# Nanobody variants against Pseudomonas cytochrome C

Target, cytochrome C from Pseudomonas: MSAIRVMGLLCALLASGATSAAGLVGDSARGQPLTTLCAACHGPNGNSLVPIFPTLAGQGERYLNQQLLDIREDRRVVPEMAGMLTELGDQDLLDIATWYASQKPTPGEAQAAAPRRGQDLYRGGDLALGLPACSGCHSPDGAGAALAGFPRLGGQHAPYLIKRLTDFRQGDDAAAPIMHRIAAKLNDDDIAALAAYIQALR

Starting nanobody, numbered sequentially along its chain: QVQLVESGGGLVQAGGSLRLSCAASGSISSIAVVGWYRQAPGKERELVAAIILKPGITYYADSVKGRFTISRDNAKNTVYLQMNSLKPEDTAVYYCAAQSLTYDGLYWGQGTQVTVSS

Co-folded model of the target and the binder:
């Protein structure tokens, strides 16, 4: 009979190092000065000039915060932003998201020869493709659903939208399984037509 | 205060080349993006090319890709637009514009005329 007493000790209470964003509240005034580095690509208030970079002004806070987390953690790879978020904590990202969400977006420009296909896909989807209407999640005016985390699309730059939809279609993006399944049904002409329609959407 | 001065416009035959310059002066330390816009008669002003000065990312409109090249000379605070294989459709007033890190608006030059004859 050997009594090995494992002094049980001390639990393995792992420090679950709870640095989650749960319970955080965004502070727009704290966020604004944190955006100085962002402004080169996204503009001083989130209205980007270079159309391959998204406008962030007026974007949903929940969506922005999630995208910043995904980019910092390499769940979404954006080579142009590599390393930019490394030193920012969860509160910093939320404050940045809150600042951009409070900004007023510049209206997008209509494309004079935009294909009708874009409007038809956005408003009605395509039954033969099994494609649901984009407006079901992103609203008829493209404002999105901020509390549900569905981004605003209306007024976004067409070149960015084309790139983003193409990336969704090609990528096995675990952070965007819904948009991967949607984009997988679109050909290049559909993507271009959607982007042209959405850029002018208000 | 930022001042932008364009130069290098003129008359050129189709297939020819021109190089536009945009020299910046004044409080230029906050300038982050320089773009070239053009406006043809009766048309809206359109962005043709842009450069984000750090880290030097460039953008081109589809109508000019492969023909136009934007570049910079930091020592001279000057951005260039090299325009090759020019077409009559490129005829416009070309404007330099700059966006700062802080001012929600654009600084504009006075424009330089480019005319491409057939």
């Amino acid at each position: 009979m050997s009594a090995i007493r494992v002094m049980g000790l001390l639990c393995a209470l792992l420090a679950s190092g709870a640095t989650s964003a749960a319970g955080l509240v965004g502070d727009s005034a704290r966020g604004q000065p944190l955006t100085t580095l962002c402004a080169a690509c996204h503009g001083p208030n989130g209205n980007s000039l270079v159309p391959i970079f998204p406008t962030l002004a007026g974007q949903g806070e929940r969506y922005l915060n999630q995208q910043l987390l995904d980019i910092r953690e390499d769940r979404r790879v954006v080579p142009e932003m590599a390393g930019m978020l490394t030193e920012l904590g969860d509160q910093d990202l939320l404050d940045i998201a809150t600042w951009y969400a409070s900004q007023k977006p510049t209206p997008g420009e209509a494309q004079a020869a935009a294909p009708r296909r874009g409007q038809d896909l956005y408003r009605g989807g395509d039954l033969a493709l099994g494609l649901p209407a984009c407006s079901g999640c992103h609203s008829p005016d493209g404002a999105g659903a901020a509390l549900a985390g569905f981004p605003r699309l209306g007024g976004q730059h067409a070149p960015y939208l084309i790139k983003r939809l193409t990336d969704f279609r090609q990528g096995d993006d675990a952070a965007a399984p819904i948009m991967h399944r949607i984009a997988a049904k679109l050909n290049d002409d559909d993507i271009a037509a959607l982007a042209a329609y959405i850029q002018a959407l208000r | 205060q930022v001042q932008l001065v364009e130069s290098g416009g003129g008359l050129v035959q189709a297939g020819g080349s021109l190089r536009l310059s945009c020299a910046a002066s004044g409080s230029i330390s906050s300038i982050a993006v320089v773009g070239w816009y053009r406006q043809a008669p009766g048309k809206e002003r359109e962005l043709v090319a842009a450069i984000i000065l750090k880290p030097g990312i460039t953008y081109y409109a589809d109508s000019v890709k492969g023909r136009f090249t934007i570049s910079r000379d930091n020592a001279k605070n000057t951005v260039y637009l090299q325009m090759n294989s020019l077409k009559p459709e490129d005829t416009a007033v070309y404007y330099c514009a700059a966006q700062s890190l802080t001012y929600d608006g654009l600084y504009w030059g006075q424009g330089t005329q480019v005319t491409v004859s057939s």

All structures and binding effects here are computed predictions, and however plausible, none has been measured.

## Variant 1

Ala50Trp with Asp104Trp and Leu106Met is a large predicted loss for binding. In the starting design, the first template, Ala50 grazes target Val50, Asp104 hydrogen-bonds to target Asn45, and Leu106 packs against target Leu49. The variant finds no reliable pose, perhaps because the tryptophans crowd the interface.

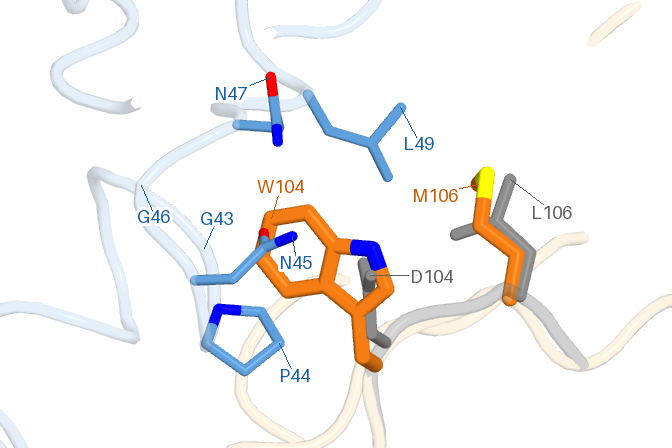
Asp104Trp and Leu106Met overlaid on the template pose near target Asn45 and Leu49, with old side chains gray, new ones orange and target residues blue. Dashes in these pictures mark polar contacts in a single prediction; a bond that most other predictions lack is treated as absent in the text.

## Variant 2

For Ile52Pro, Ser100Ala and Leu101Gln, modelled binding falls far below the template's. Binder Ile52 sits against target Ala40, Cys41 and Phe53, Leu101 covers target Ala39 and Ala40, and Ser100 skims target Pro44. Placement becomes uncertain, plausibly because proline and polar glutamine cover these nonpolar surfaces poorly.

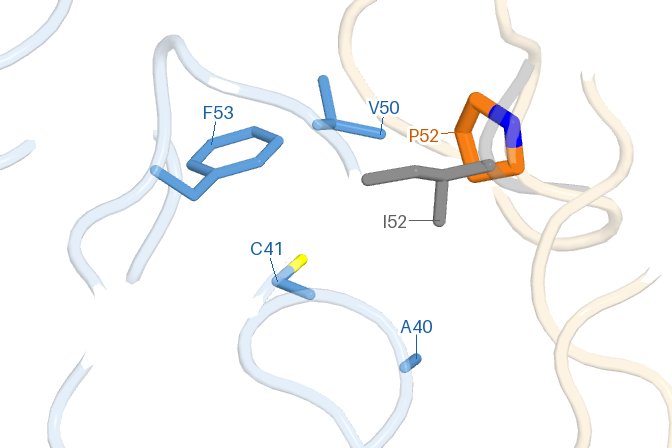
Ile52Pro overlaid on the template pose beside target Ala40, Cys41 and Phe53.

## Variant 3

Applied together, Tyr59Phe, Tyr103Gln and Asp104Ala are predicted to be strongly detrimental. Tyr59, in CDR2, rests on target Val50 and Pro51, while Tyr103 only brushes target Pro44. Phenylalanine keeps the ring, but alanine cannot hydrogen-bond to target Asn45 as Asp104 does. With no dependable pose, the cause stays open.

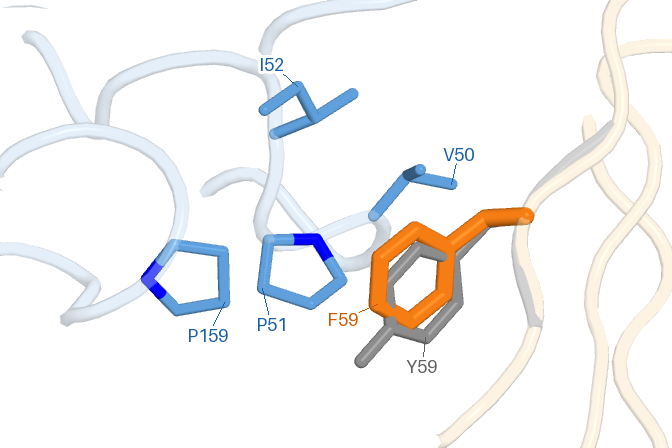
Tyr59Phe overlaid on the template pose near target Val50 and Pro51.

## Variant 4

Ile52Val with Tyr59Ile and Tyr103Asp is a predicted loss. Binder Val52 keeps isoleucine's partners, Asp103 still skims target Pro44, and Ile59 holds target Val50 but trades Pro51 for Phe53. Binder Tyr37 and Gln99 gain hydrogen bonds to the target's Leu49 backbone, which apparently do not make up for the smaller side chains.

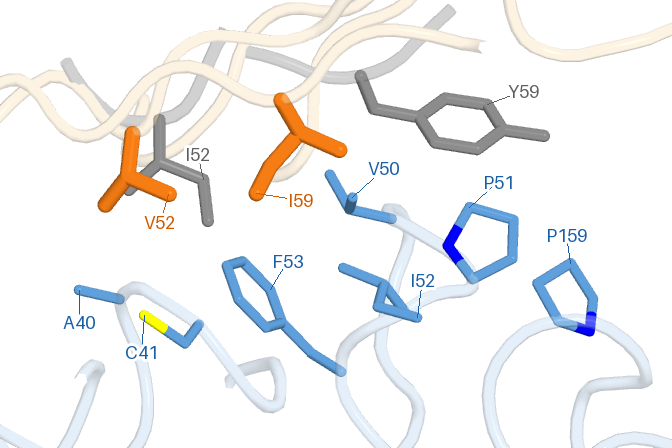
Ile52Val and Tyr59Ile among target Ala40, Cys41, Val50, Pro51 and Phe53.

## Variant 5

Computed binding with Ile52Leu, Tyr59Thr and Tyr103Ser is far weaker than the template's. No convincing complex emerges. Leucine branches differently against target Phe53, and threonine is probably too short to replace a ring over target Val50 and Pro51.

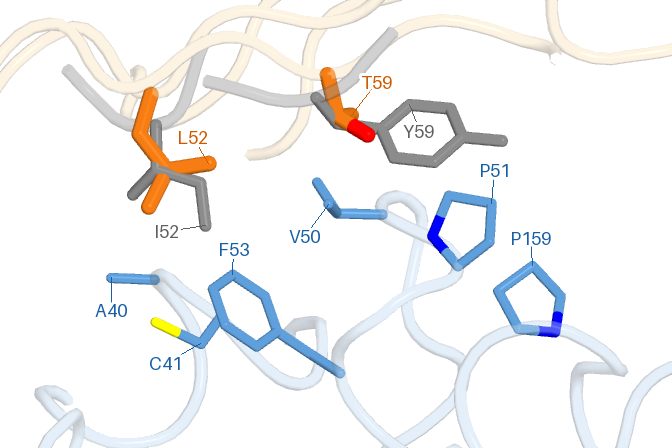
Ile52Leu and Tyr59Thr near target Ala40, Val50, Pro51 and Phe53.

## Variant 6

In this binder, Ala32Phe, Tyr59Met and Gln99Phe are predicted to be highly detrimental. Ala32, in CDR1, meets target Ala40, and Gln99, in CDR3, lies along target Pro44 and Leu49. The pose is unresolved; rigid rings may fit these sites badly, and position 59 loses its own ring too.

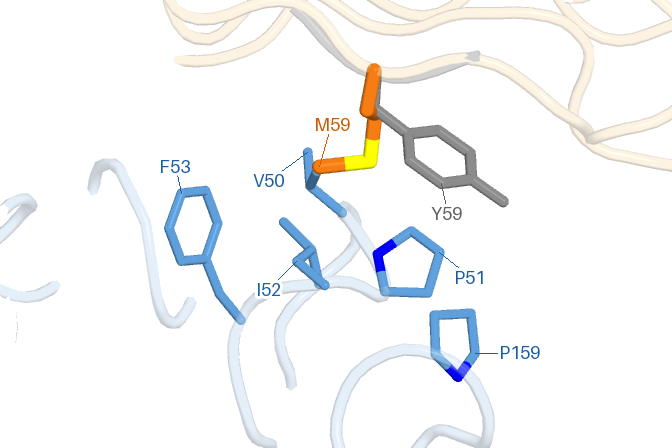
Tyr59Met overlaid on the template pose near target Val50 and Pro51.

## Variant 7

Ile57Phe with Tyr59Asp and Asp104Gly is a large predicted loss. The mutations enlarge a CDR2 side chain resting on target Phe53, put a charge by nonpolar target Val50 and Pro51, and remove the hydrogen-bond partner of target Asn45. Any of these could explain the uncertain docking.

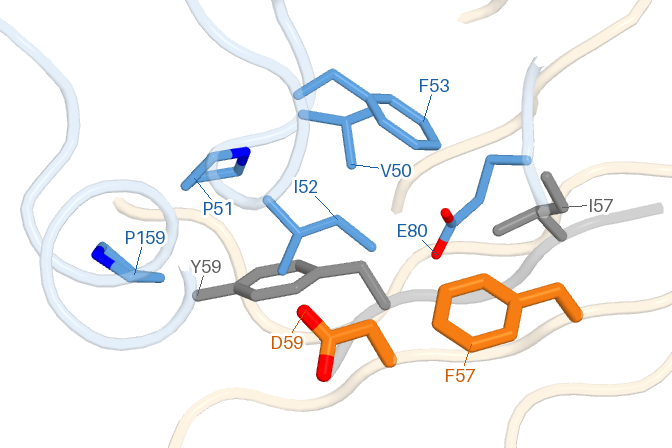
Tyr59Asp and Ile57Phe near target Val50, Pro51 and Phe53.

## Variant 8

For Ala32Ile, Tyr59Trp and Tyr103Gly, predicted binding is about level with the template, which stays in place. Ile32 still meets target Ala40, and Gly103 grazes target Pro44. Trp59 spans target Val50 and Pro51 and also reaches the target's Ile52. That broader ring may offset losses elsewhere: Leu101 leaves target Ala39 and Ala40, and Asp104 loses its hydrogen bond.

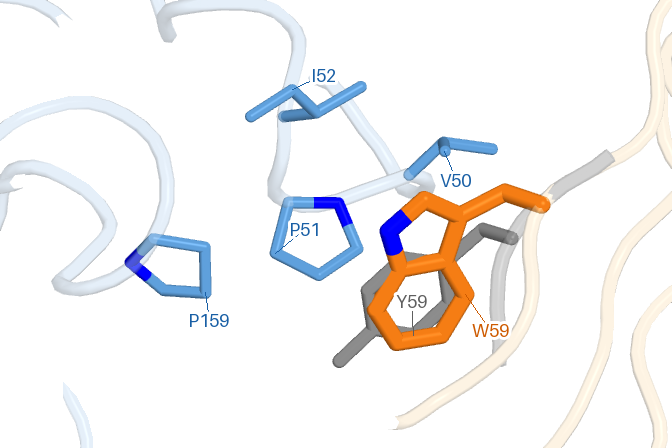
Tyr59Trp beside target Val50, Pro51 and Ile52.

## Variant 9

Together, Ile57Ala, Tyr59Leu and Tyr103Arg are predicted to be very detrimental. The model cannot place the binder with confidence. Both CDR2 side chains shrink, which probably reduces coverage of target Val50, Pro51 and Phe53, while arginine brings a charge near target Pro44.

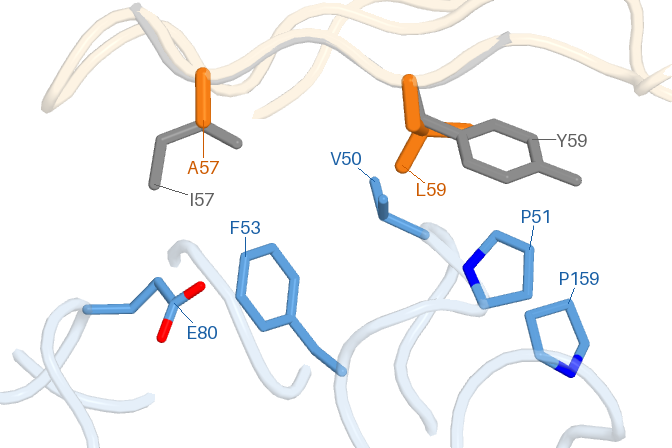
Tyr59Leu and Ile57Ala overlaid on the template pose near target Val50, Pro51 and Phe53.

## Variant 10

Gln99Asp with Leu101Ile and Leu106Ile is a large predicted loss, and no trustworthy pose remains. Aspartate shortens the side chain lying on target Pro44 and Leu49 and makes it negative. The isoleucines branch closer to the backbone than leucine, which may disturb packing on target Ala39, Ala40 and Leu49.

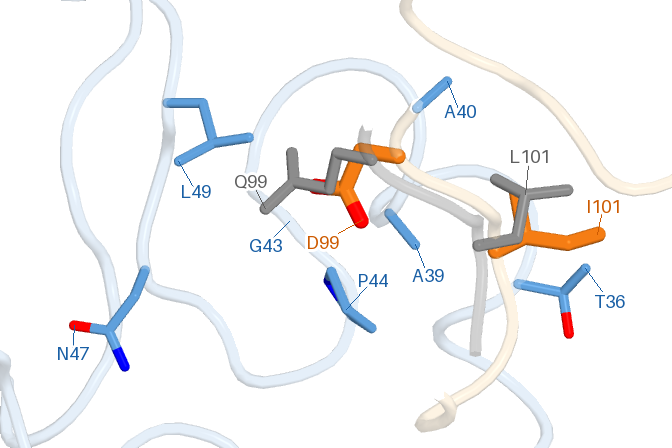
Leu101Ile and Gln99Asp near target Ala39, Ala40, Pro44 and Leu49.

## Variant 11

With Val33Ile, Gln99Ile and Leu106Val, modelled binding drops far below the template's. Val33 has only glancing contact with target Ala40 and Val50, whereas Gln99 and Leu106 both press on target Leu49. The variant's position is indeterminate, possibly because their shorter, branched replacements reach that leucine poorly.

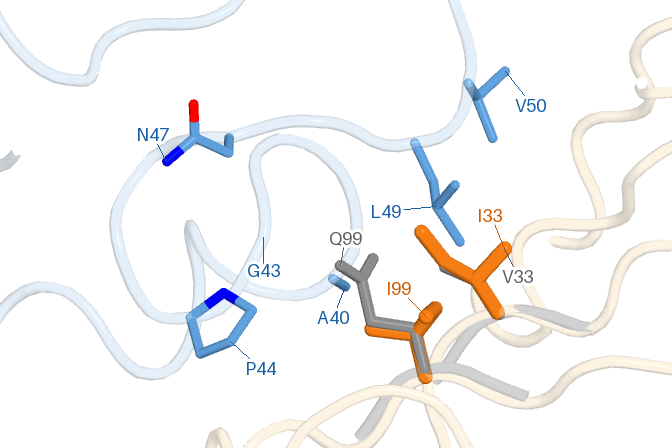
Gln99Ile and Val33Ile overlaid on the template pose near target Ala40, Pro44 and Leu49.

## Variant 12

Applied to the template, Ile52Val, Tyr59Arg and Ser100Glu are predicted to be strongly detrimental. Valine keeps its contacts in variant 4, so the lack of a reliable pose here may owe more to the new charges beside target Val50, Pro51 and Pro44.

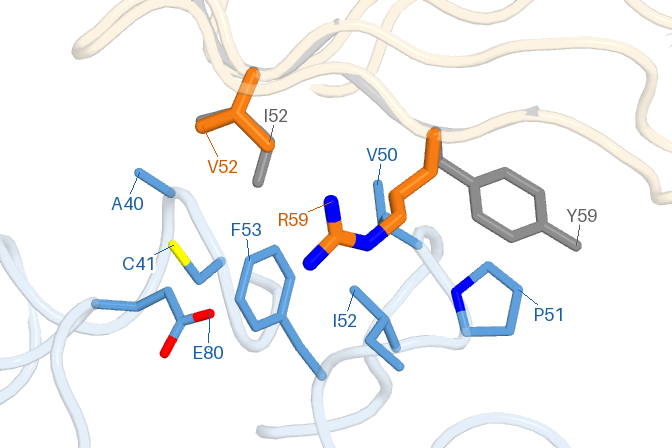
Tyr59Arg and Ile52Val overlaid on the template pose near target Val50, Pro51 and Phe53.

## Variant 13

Leu101Met with Thr102Ile and Tyr103Gly is a predicted loss, with an uncertain pose. Thr102 and Tyr103 only skim target Pro44, and Gly103 also appears in the neutral variant 8. Flexible methionine might fit target Ala39 and Ala40 less snugly than leucine, but nothing isolates its effect.

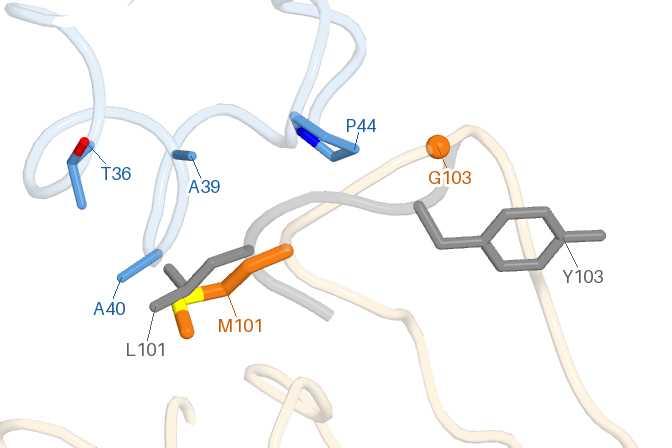
Leu101Met and Tyr103Gly near target Ala39, Ala40 and Pro44.

## Variant 14

For Ala32Gly, Gln99Arg and Thr102Ser, predicted binding is far stronger than the template's. Arg99 retains glutamine's packing on target Pro44 and Leu49 and adds a hydrogen bond to the target's Asn47 backbone. Gly32 eases away from target Ala40, and Ser102, like threonine, grazes target Pro44. Arginine's long stem and hydrogen-donating tip seem well suited to this loop, though the credit belongs to the set. All three mutations pass into the new template.

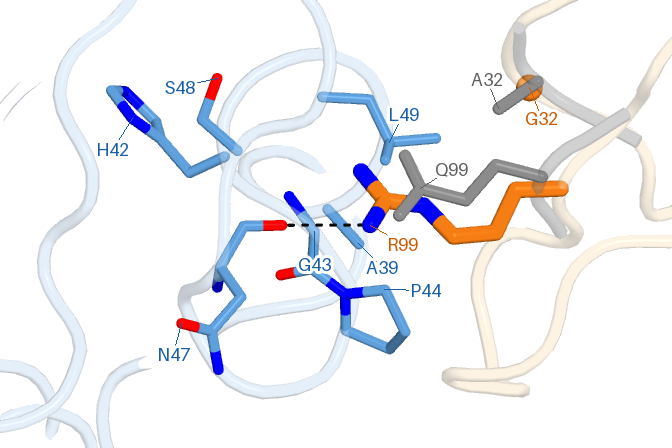
Gln99Arg and Ala32Gly with target Ala39, Pro44, Asn47 and Leu49.

## Variant 15

On the new template, Arg99Lys, Leu101Asn and Leu106Ile are predicted to be detrimental. Lys99 keeps target Leu49 and the Asn47 backbone bond but loses Pro44. Asn101 stays on target Ala39 and Ala40 and hydrogen-bonds to the latter's backbone. Ile106 remains on target Leu49, joined by binder Tyr37. The lost proline contact and a more polar position 101 may outweigh these additions.

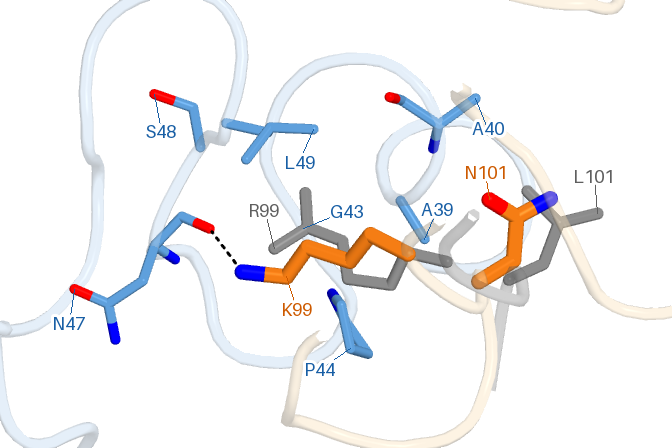
Arg99Lys and Leu101Asn near target Ala40, Pro44, Asn47 and Leu49.

## Variant 16

Tyr59Arg with Arg99His and Tyr103Ile is a large predicted loss, leaving no credible pose. The ring that now covers target Val50, Pro51 and Ile52 is removed, and histidine is probably too short to reach the target's Asn47 backbone.

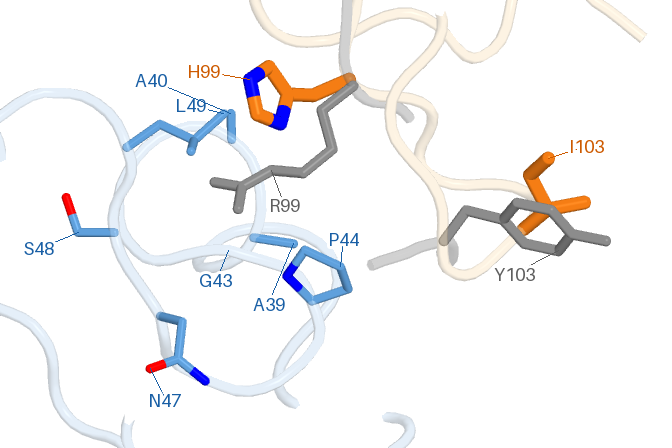
Arg99His and Tyr103Ile overlaid on the template pose near target Pro44, Asn47 and Leu49.

## Variant 17

Computed binding with Arg99Met, Ser102Gln and Tyr103Arg is far below the template's, and the docking is unresolved. Methionine offers a long nonpolar chain for target Pro44 and Leu49 but cannot donate arginine's hydrogen bond. The other mutations alter only light contacts with target Pro44, though they could also reshape CDR3.

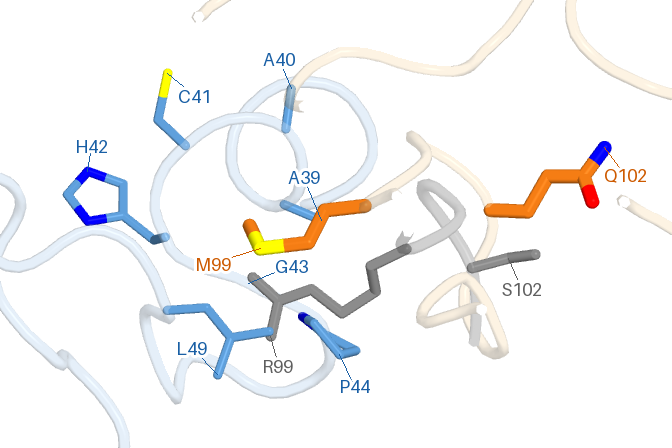
Arg99Met and Ser102Gln near target Ala40, Pro44 and Leu49.

## Variant 18

Together, Thr58Pro, Ser102Tyr and Tyr103Ser are predicted to be beneficial, and all three are kept. Position 58, in CDR2, has no lasting target contact before or after. Tyr102 brushes target Thr36 as well as Pro44, Ser103 still skims Pro44, and binder Asp104 stops packing on target Asn45. These contacts do not explain the gain; proline may stiffen CDR2.

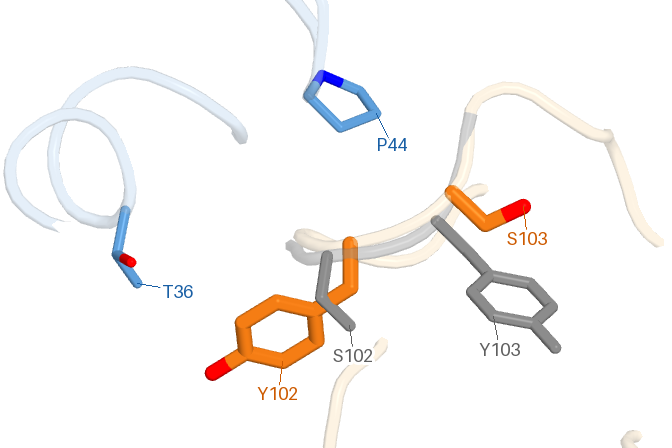
Ser102Tyr and Tyr103Ser beside target Thr36 and Pro44.

## The final design

Variant 18 is the best overall, with a confidently modelled interface and far better predicted binding than the start. It carries Ala32Gly, Thr58Pro, Gln99Arg, Thr102Tyr and Tyr103Ser.

Final sequence: QVQLVESGGGLVQAGGSLRLSCAASGSISSIGVVGWYRQAPGKERELVAAIILKPGIPYYADSVKGRFTISRDNAKNTVYLQMNSLKPEDTAVYYCAARSLYSDGLYWGQGTQVTVSS

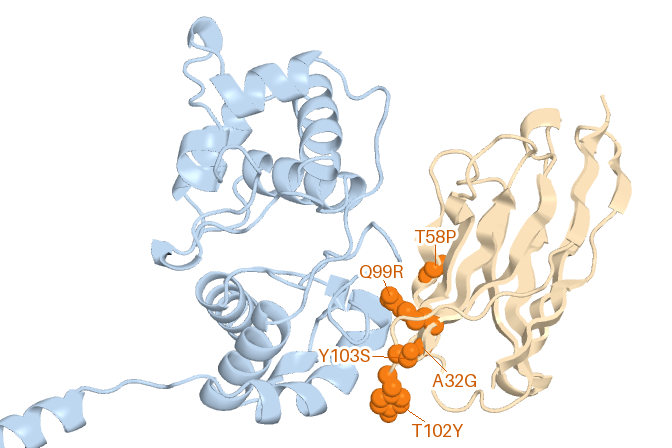
The whole final complex, with the target pale blue, the binder pale orange and side chains that differ from the start as orange spheres.

## What this target wants

The predictions favor nonpolar coverage of the target's helix at Ala39 to Cys41 and the loop that follows. In CDR2, that means binder Ile52 against target Ala40, Cys41 and Phe53, and a large aromatic at position 59 over target Val50, Pro51 and Ile52: tyrosine, or possibly tryptophan. In CDR3, they favor Leu101 on target Ala39 and Ala40, Leu106 on target Leu49, and Arg99, which combines packing on target Pro44 and Leu49 with a hydrogen bond to the Asn47 backbone.

Binder positions 32, 102 and 103 accept more variety. The predictions disfavor nonaromatic residues at 59, shorter or purely nonpolar residues at 99, and replacing Ile52, Leu101, Asp104 or Leu106. Extra hydrogen bonds alone do not ensure a predicted gain. Because every variant combines mutations, each single-position preference remains an inference.